# Redesigning a minibinder against a DUF433 protein

The starting design was a helical minibinder of 92 residues, set against a DUF433 domain-containing protein from Acidimicrobiales.

Target sequence: MERITIDPKVMGGVPCLRGLRIPVATVVNMIAGGMTPEQVVDELPPLELDDVRAALRYAADAVADREIPLQPAG

Starting design: EEEEEEEEESEEEREERERRILKPLIYSEAIEVFGPSDELDEFKELLRGAGEDLKVLKVALAFLRLAAEVEDPEEREEFIEALIEFLRRVAQ

Structure prediction before any mutation:
């Protein structure tokens, strides 16, 4: 089953977990902010540990493929 | 001191503050995950070469924390390899 969904109608098309309104970036930020994967799942009960894993793999690919310095247009 | 500076912190200033918080955490977690090893040294060089992009740092920290929590050694190795490959792809 596809754990990362991209739907323009969901949060502007950002990658989300299983069509939930939970962006991949949110999961990454929560863990990077100090939460363990289990704590993330506990905070967002619809998520599973496999969702956290999928989010990280997706984020890694997205950042690596589009490793773009985040710069304002200009 | 609880002086909330309501000045408009620029995005660059916020990112710099976050980097200063994230980098020590990343190194601490990497020591836990890799131990004293050639892989730890490679990770440090790759991280330095990957730059200080906040997204890169956050992904790296998240991988390290996930690897530290996974009980299955084979899955842990998968995440460690994914992290190394990620950094290699980002680093020049």
């Amino acid at each position: 089953m596809e754990r990362i969904t991209i739907d323009p109608k969901v949060m502007g098309g950002v990658p989300c977990l299983r069509g939930l309104r939970i962006p991949v970036a949110t999961v990454v930020n929560m863990i990077a902010g100090g939460m363990t994967p289990e704590q993330v799942v506990d905070e967002l009960p619809p998520l599973e540990l496999d969702d956290v894993r999928a989010a990280l793999r997706y984020a890694a690919d997205a950042v690596a493929d589009r490793e773009i310095p985040l710069q304002p247009a200009g | 001191e609880e002086e909330e500076e309501e000045e408009e912190e620029s995005e660059e200033e916020r990112e710099e503050r976050e980097r200063r918080i994230l980098k020590p955490l990343i190194y601490s977690e990497a020591i836990e995950v890799f131990g004293p090893s050639d892989e730890l040294d490679e990770f440090k060089e790759l991280l330095r070469g990957a730059g200080e992009d906040l997204k890169v740092l956050k992904v790296a920290l998240a991988f390290l924390r996930l690897a530290a929590e996974v009980e299955d050694p084979e899955e842990r190795e998968e995440f460690i390899e994914a992290l190394i490959e990620f950094l290699r792809r980002v680093a020049q």

The binder lay mainly on its third and fourth helices. The third met the target around Ile31, Ala32, Pro37 and Leu56. The fourth covered the target's Ala60, Val63 and Ala64 and formed salt bridges with its Arg53, Arg57, Asp61 and Asp65. Every structure and every change in binding here was computed, not measured.

## 1. Leu66Ala and Glu75Arg

With Leu66Ala and Glu75Arg, predicted binding went down. The binder's Leu66 had rested on the target's Pro37, Arg53 and Leu56, and Glu75 had paired with that same arginine. The variant had no reliable pose, but alanine probably left a gap, while the new arginine risked repulsion. We kept the starting design.

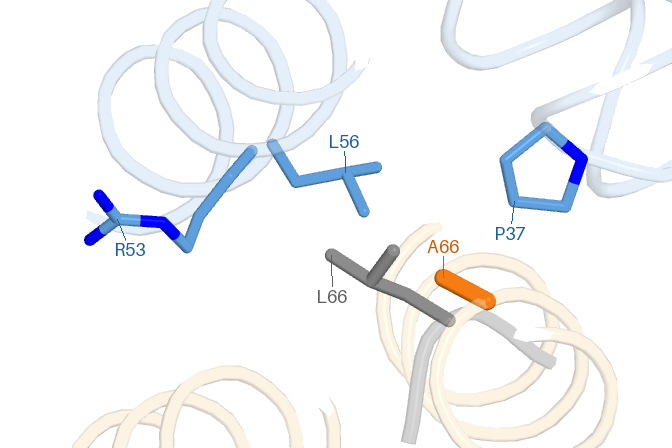
Leu66Ala near the target's Pro37, Arg53 and Leu56, with the old side chain gray, the new one orange and target residues blue. These views use one predicted model apiece and draw its polar contacts as dashes; the text counts only contacts that most of the models share.

## 2. Arg89Thr and Val90Arg

Once Arg89Thr and Val90Arg were made, the binder was predicted to bind far worse than the start. Both original residues had touched the target's Ala64, and Arg89 had bridged to its Asp61 and Asp65. No pose could be trusted. Threonine cannot form those bridges, and an arginine one position along apparently did not compensate.

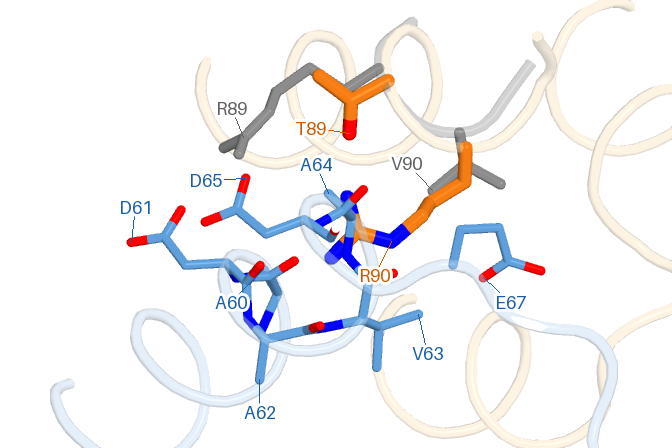
Val90Arg and Arg89Thr, overlaid on the earlier pose, near the target's Asp61, Ala64 and Asp65.

## 3. Val56Phe, Phe63Tyr and Glu69Asp

Val56Phe, Phe63Tyr and Glu69Asp were flagged for a predicted loss of affinity. The binder's Val56 had only grazed the target's Val63, Phe63 had covered its Leu56 and Ala60, and Glu69 had lain on its Thr36 and Pro37. A hydroxyl on that greasy patch could be costly, but an uncertain pose left the cause open.

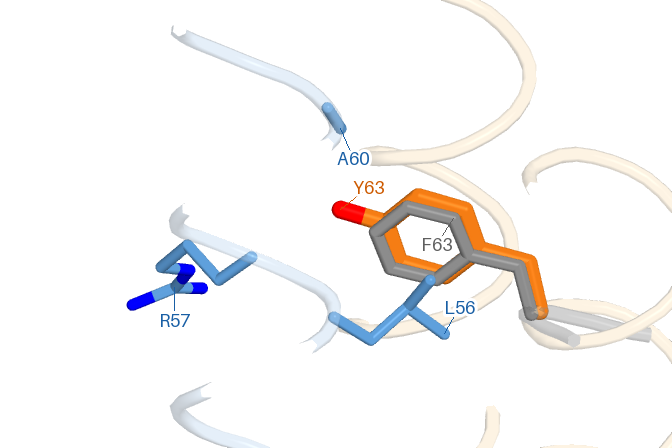
Phe63Tyr near the target's Leu56, Arg57 and Ala60.

## 4. Glu11Gly, Val59Leu and Phe86Lys

In the Glu11Gly, Val59Leu and Phe86Lys variant, the modelled interaction was greatly weakened. The binder's Glu11 had made no steady contact, whereas Val59 had sat on the target's Ala59 and Ala60, and Phe86 on its Ala60, Val63 and Ala64. No dependable pose emerged. I would suspect the lysine, a charge offered to a nonpolar surface.

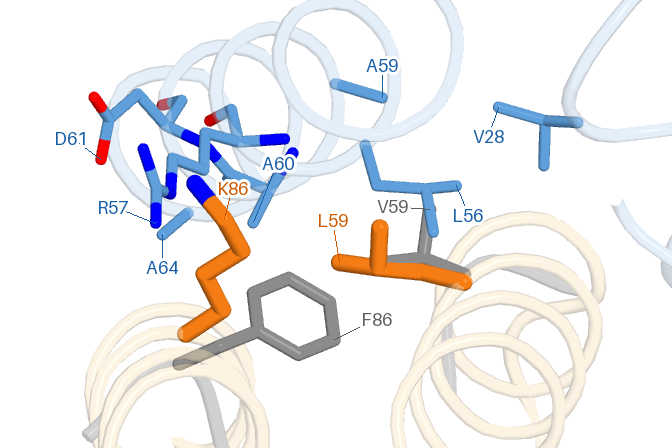
Phe86Lys and Val59Leu, overlaid on the earlier pose, near the target's Ala59, Ala60 and Ala64.

## 5. Leu22Met and Glu78Pro

Against the best design so far, still the start, Leu22Met and Glu78Pro were predicted to give a poorer binder. Its Leu22 had touched the target's Ala32, and Glu78 had paired with the target's Arg57. The new placement was uncertain. Proline removes that charge, but it may have mattered more that it disrupts helices.

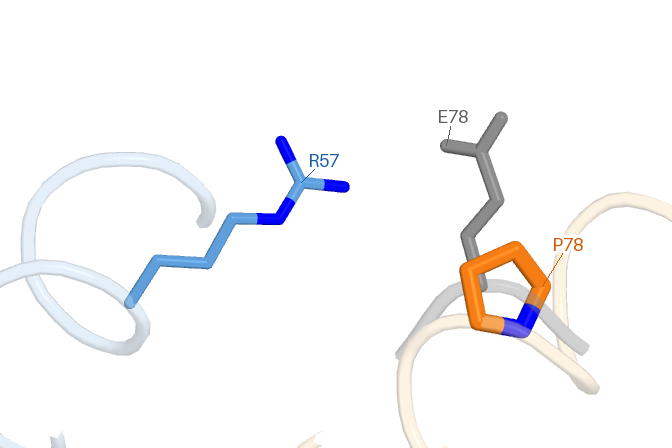
Glu78Pro beside the target's Arg57.

## 6. Ala62Ile and Glu75Asp

With Ala62Ile and Glu75Asp, the complex was expected to form much less readily, and we again kept the start. The binder's Ala62 had nestled against the target's Ile31 and Leu56, where a branched side chain may not fit. Aspartate preserved the charge that had faced the target's Arg53. Without a credible pose, crowding remained an inference.

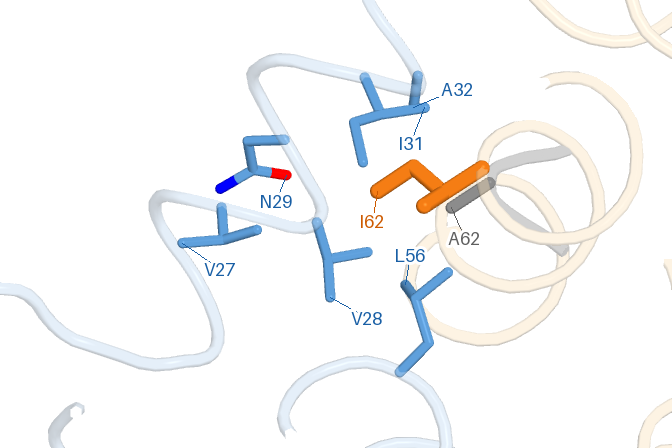
Ala62Ile, overlaid on the earlier pose, near the target's Ile31, Ala32 and Leu56.

## 7. Glu69Asp and Phe79Gly

When Glu69Asp and Phe79Gly went in, predicted binding fell steeply, and no pose was convincing. The binder's Phe79 had lain along the target's Arg53 and Arg57; glycine offers no such surface and tends to loosen a helix. Aspartate at binder position 69, meanwhile, kept a negative charge that had been close to the target's Glu38.

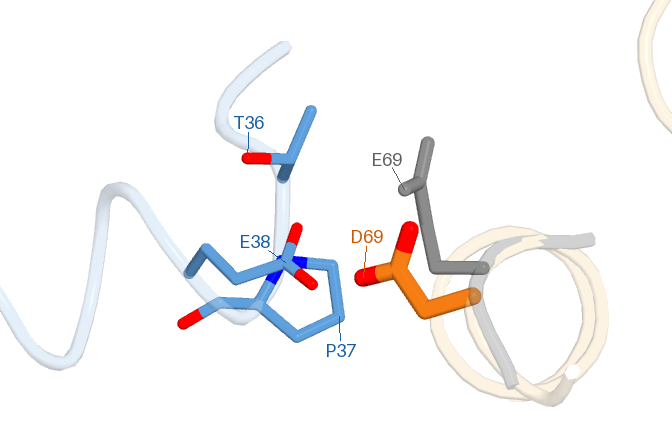
Glu69Asp, overlaid on the earlier pose, near the target's Thr36, Pro37 and Glu38.

## 8. Leu66Phe and Ala82Glu

Given Leu66Phe and Ala82Glu, the binder was predicted to bind better than the start. Phenylalanine kept leucine's contacts with the target's Pro37, Arg53 and Leu56 and also reached its Val52. Glu82 formed a salt bridge with the target's Arg57, where alanine had made no steady contact. Fuller packing and matched charge could both have helped, and we carried both mutations forward.

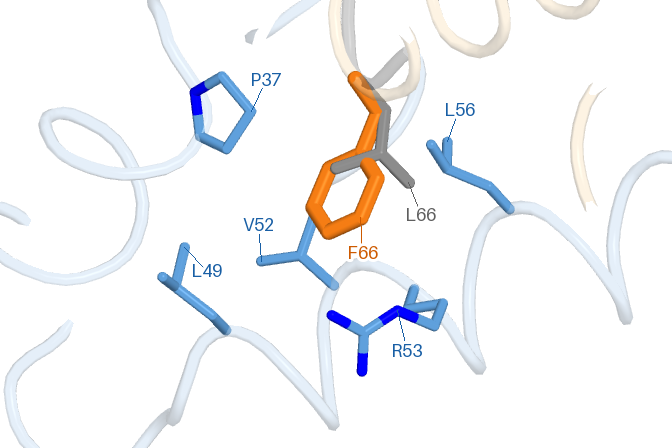
Leu66Phe among the target's Pro37, Val52, Arg53 and Leu56.

## 9. Leu54Ile and Arg65Asn

Leu54Ile and Arg65Asn were flagged for a further predicted gain in affinity. Binder position 54 had no steady target contact before or after. Asn65 kept arginine's hydrogen bond to the backbone of the target's Ile31 but packed less, while the binder's Ala62 traded the target's Leu56 for its Ala32. These contacts did not clearly explain the gain. The variant became the best design so far.

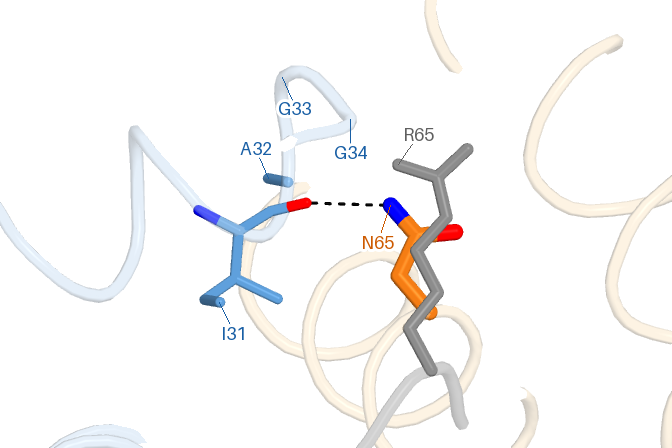
Arg65Asn beside the target's Ile31, Ala32, Gly33 and Gly34.

## 10. Glu78Asp and Phe79Tyr

In the Glu78Asp and Phe79Tyr variant, the predicted interaction was roughly preserved. The shorter Asp78 lost the salt bridge to the target's Arg57. Tyr79 stayed on the target's Arg53 and gained a hydrogen bond to it, but left its Leu56 and Arg57. Perhaps the changes offset each other. Neither mutation was kept.

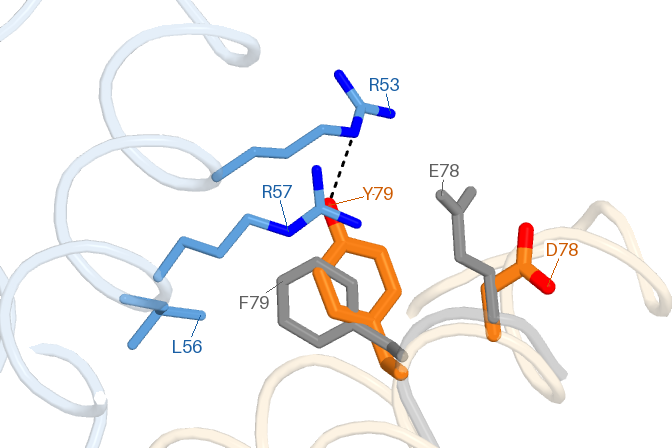
Phe79Tyr and Glu78Asp near the target's Arg53, Leu56 and Arg57.

## 11. Val59Ile, Leu61Asn and Phe66Val

Against the best design so far, Val59Ile, Leu61Asn and Phe66Val were predicted to leave a poorer binder. Ile59 added a contact with the target's Val63, and Asn61 exchanged packing on its Ala32 for a hydrogen bond to that residue's backbone. Val66, however, no longer reached the target's Val52 or Arg53. As in the first trial, a small side chain probably underfilled this site.

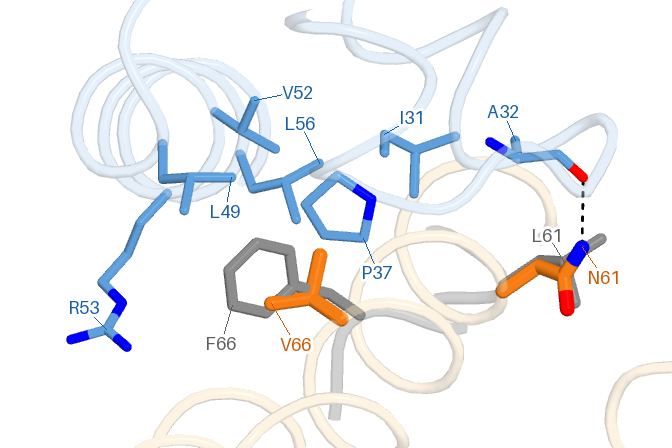
Phe66Val and Leu61Asn near the target's Ala32, Pro37, Val52, Arg53 and Leu56.

## 12. Lys55Leu, Leu61Trp and Ala62Trp

With Lys55Leu, Leu61Trp and Ala62Trp, the complex was expected to form far less readily. The binder's Lys55 had touched the target's Val63, Leu61 its Ala32, and Ala62 its Ile31 and Ala32. The variant could not be placed reliably. Adjacent tryptophans probably crowded this close approach, consistent with the earlier isoleucine at binder position 62.

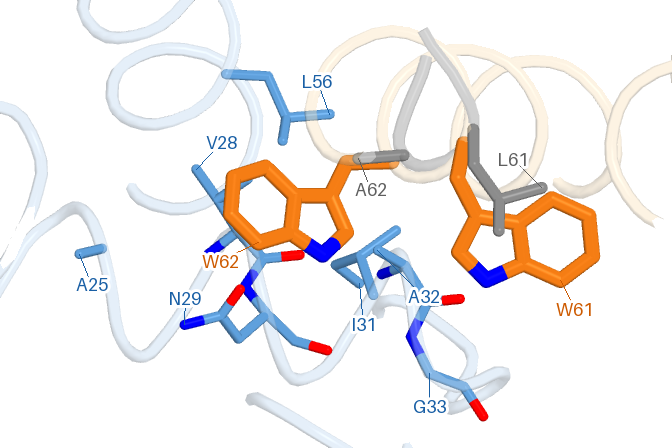
Ala62Trp and Leu61Trp, overlaid on the earlier pose, near the target's Val28, Ile31 and Ala32.

## 13. Lys58Ile, Glu69Ser and Phe79Trp

With Lys58Ile, Glu69Ser and Phe79Trp, predicted binding went up. Ile58, like the lysine by then, only brushed the target. Ser69 left the target's Thr36 but held its Pro37, and removed an acid from the region near its Glu38. Trp79 met the target's Arg53, Leu56 and Arg57 as phenylalanine had, but with a broader ring that may have covered them better. We carried all three forward, unable to apportion the credit.

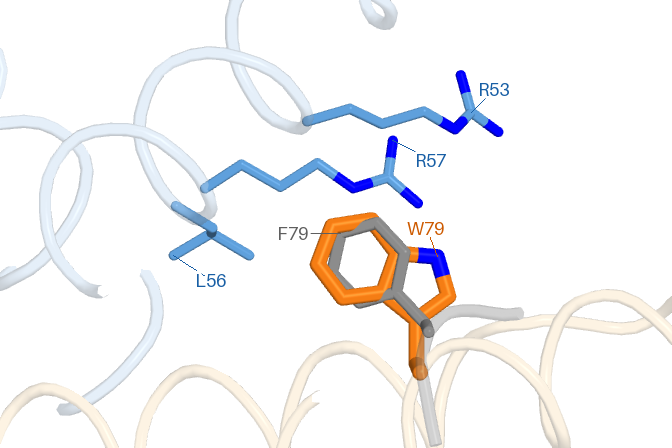
Phe79Trp against the target's Arg53, Leu56 and Arg57.

## 14. Phe63Leu and Ala67Ile

After Phe63Leu and Ala67Ile, the binder was predicted to bind about equally well. Phenylalanine had covered the target's Leu56 and Ala60, whereas leucine scarcely reached Leu56, and binder position 67 still made no steady contact. The thinner packing did not account for the unchanged outcome. Neither mutation was kept.

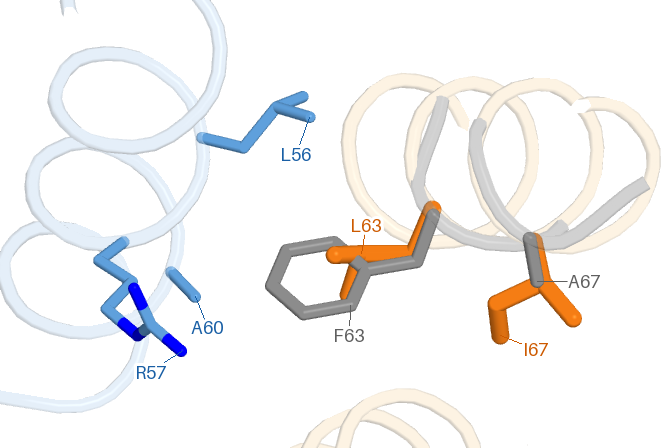
Phe63Leu and Ala67Ile near the target's Leu56, Arg57 and Ala60.

## 15. Pro24Ala, Ser28Lys and Lys55Asp

Pro24Ala, Ser28Lys and Lys55Asp were flagged as leaving predicted affinity about level, and were set aside. Binder positions 24 and 28 had no steady target contact either way. Asp55 still touched the target's Val63 and added a salt bridge to its Arg66. Such a bridge may earn little if water competes for both charges.

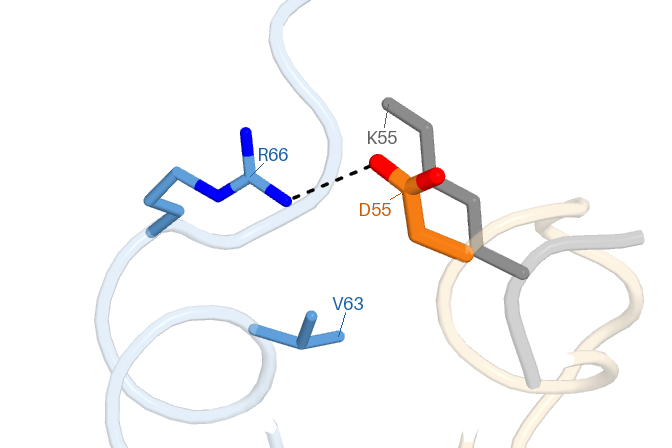
Lys55Asp near the target's Val63 and Arg66.

## 16. Lys55Ser and Glu82Lys

In the Lys55Ser and Glu82Lys variant, the modelled interaction was weakened. Ser55 retained the contact with the target's Val63. Lys82, though, replaced a salt bridge to the target's Arg57 with a neighboring like charge, the likelier cause. The best design so far stood.

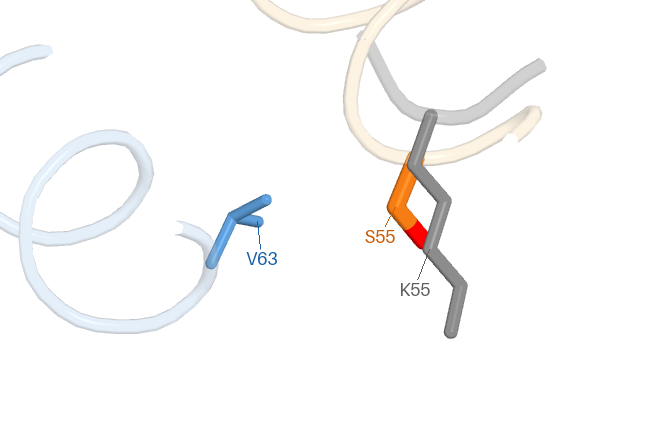
Lys55Ser beside the target's Val63.

## 17. Glu75Asp and Trp79Arg

Against the best design so far, Glu75Asp and Trp79Arg were predicted to give a poorer binder. Asp75 maintained the salt bridge to the target's Arg53. Arg79 lost tryptophan's contacts with the target's Leu56 and Arg57 and brought positive charge close to its Arg53, so lost packing and repulsion probably both contributed.

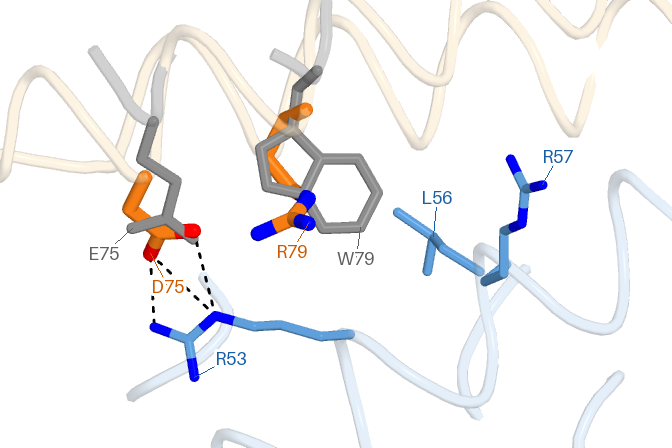
Trp79Arg and Glu75Asp near the target's Arg53, Leu56 and Arg57.

## What this target wants

The overall best came from trial 13, carrying Leu54Ile, Lys58Ile, Arg65Asn, Leu66Phe, Glu69Ser, Phe79Trp and Ala82Glu. It was predicted to bind far better than the start, with a confidently modelled interface.

Final design: EEEEEEEEESEEEREERERRILKPLIYSEAIEVFGPSDELDEFKELLRGAGEDIKVLIVALAFLNFAASVEDPEEREEWIEELIEFLRRVAQ

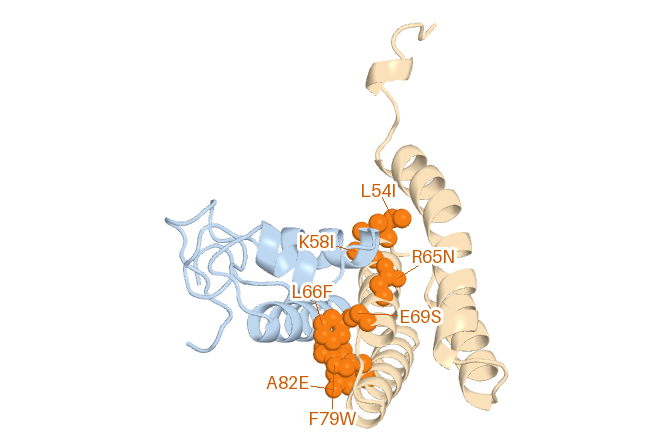
The whole final complex, with the target pale blue, the binder pale orange and side chains changed from the start as orange spheres.

No mutation was tested alone, so these lessons are inferences. The predictions favored aromatic residues at binder positions 66 and 79, covering the target from Pro37 and Val52 to Leu56 and Arg57. They favored acids at binder positions 75 and 82, facing the target's Arg53 and Arg57. The binder's Val59, Phe63, Phe86 and Val90 covered the nonpolar stretch around the target's Ala60, with leucine tolerated at binder position 63, while its Arg89 paired with the target's Asp61.

Near the target's Ile31 and Ala32, the predictions favored the binder's small Ala62, with Leu61 beside it and Asn65 hydrogen bonding to the target backbone. A neutral serine suited binder position 69. They argued against bulk at binder position 62, small side chains at 66 or 79, lysine at 86, proline at 78, and positive charge facing the target's Arg53 or Arg57.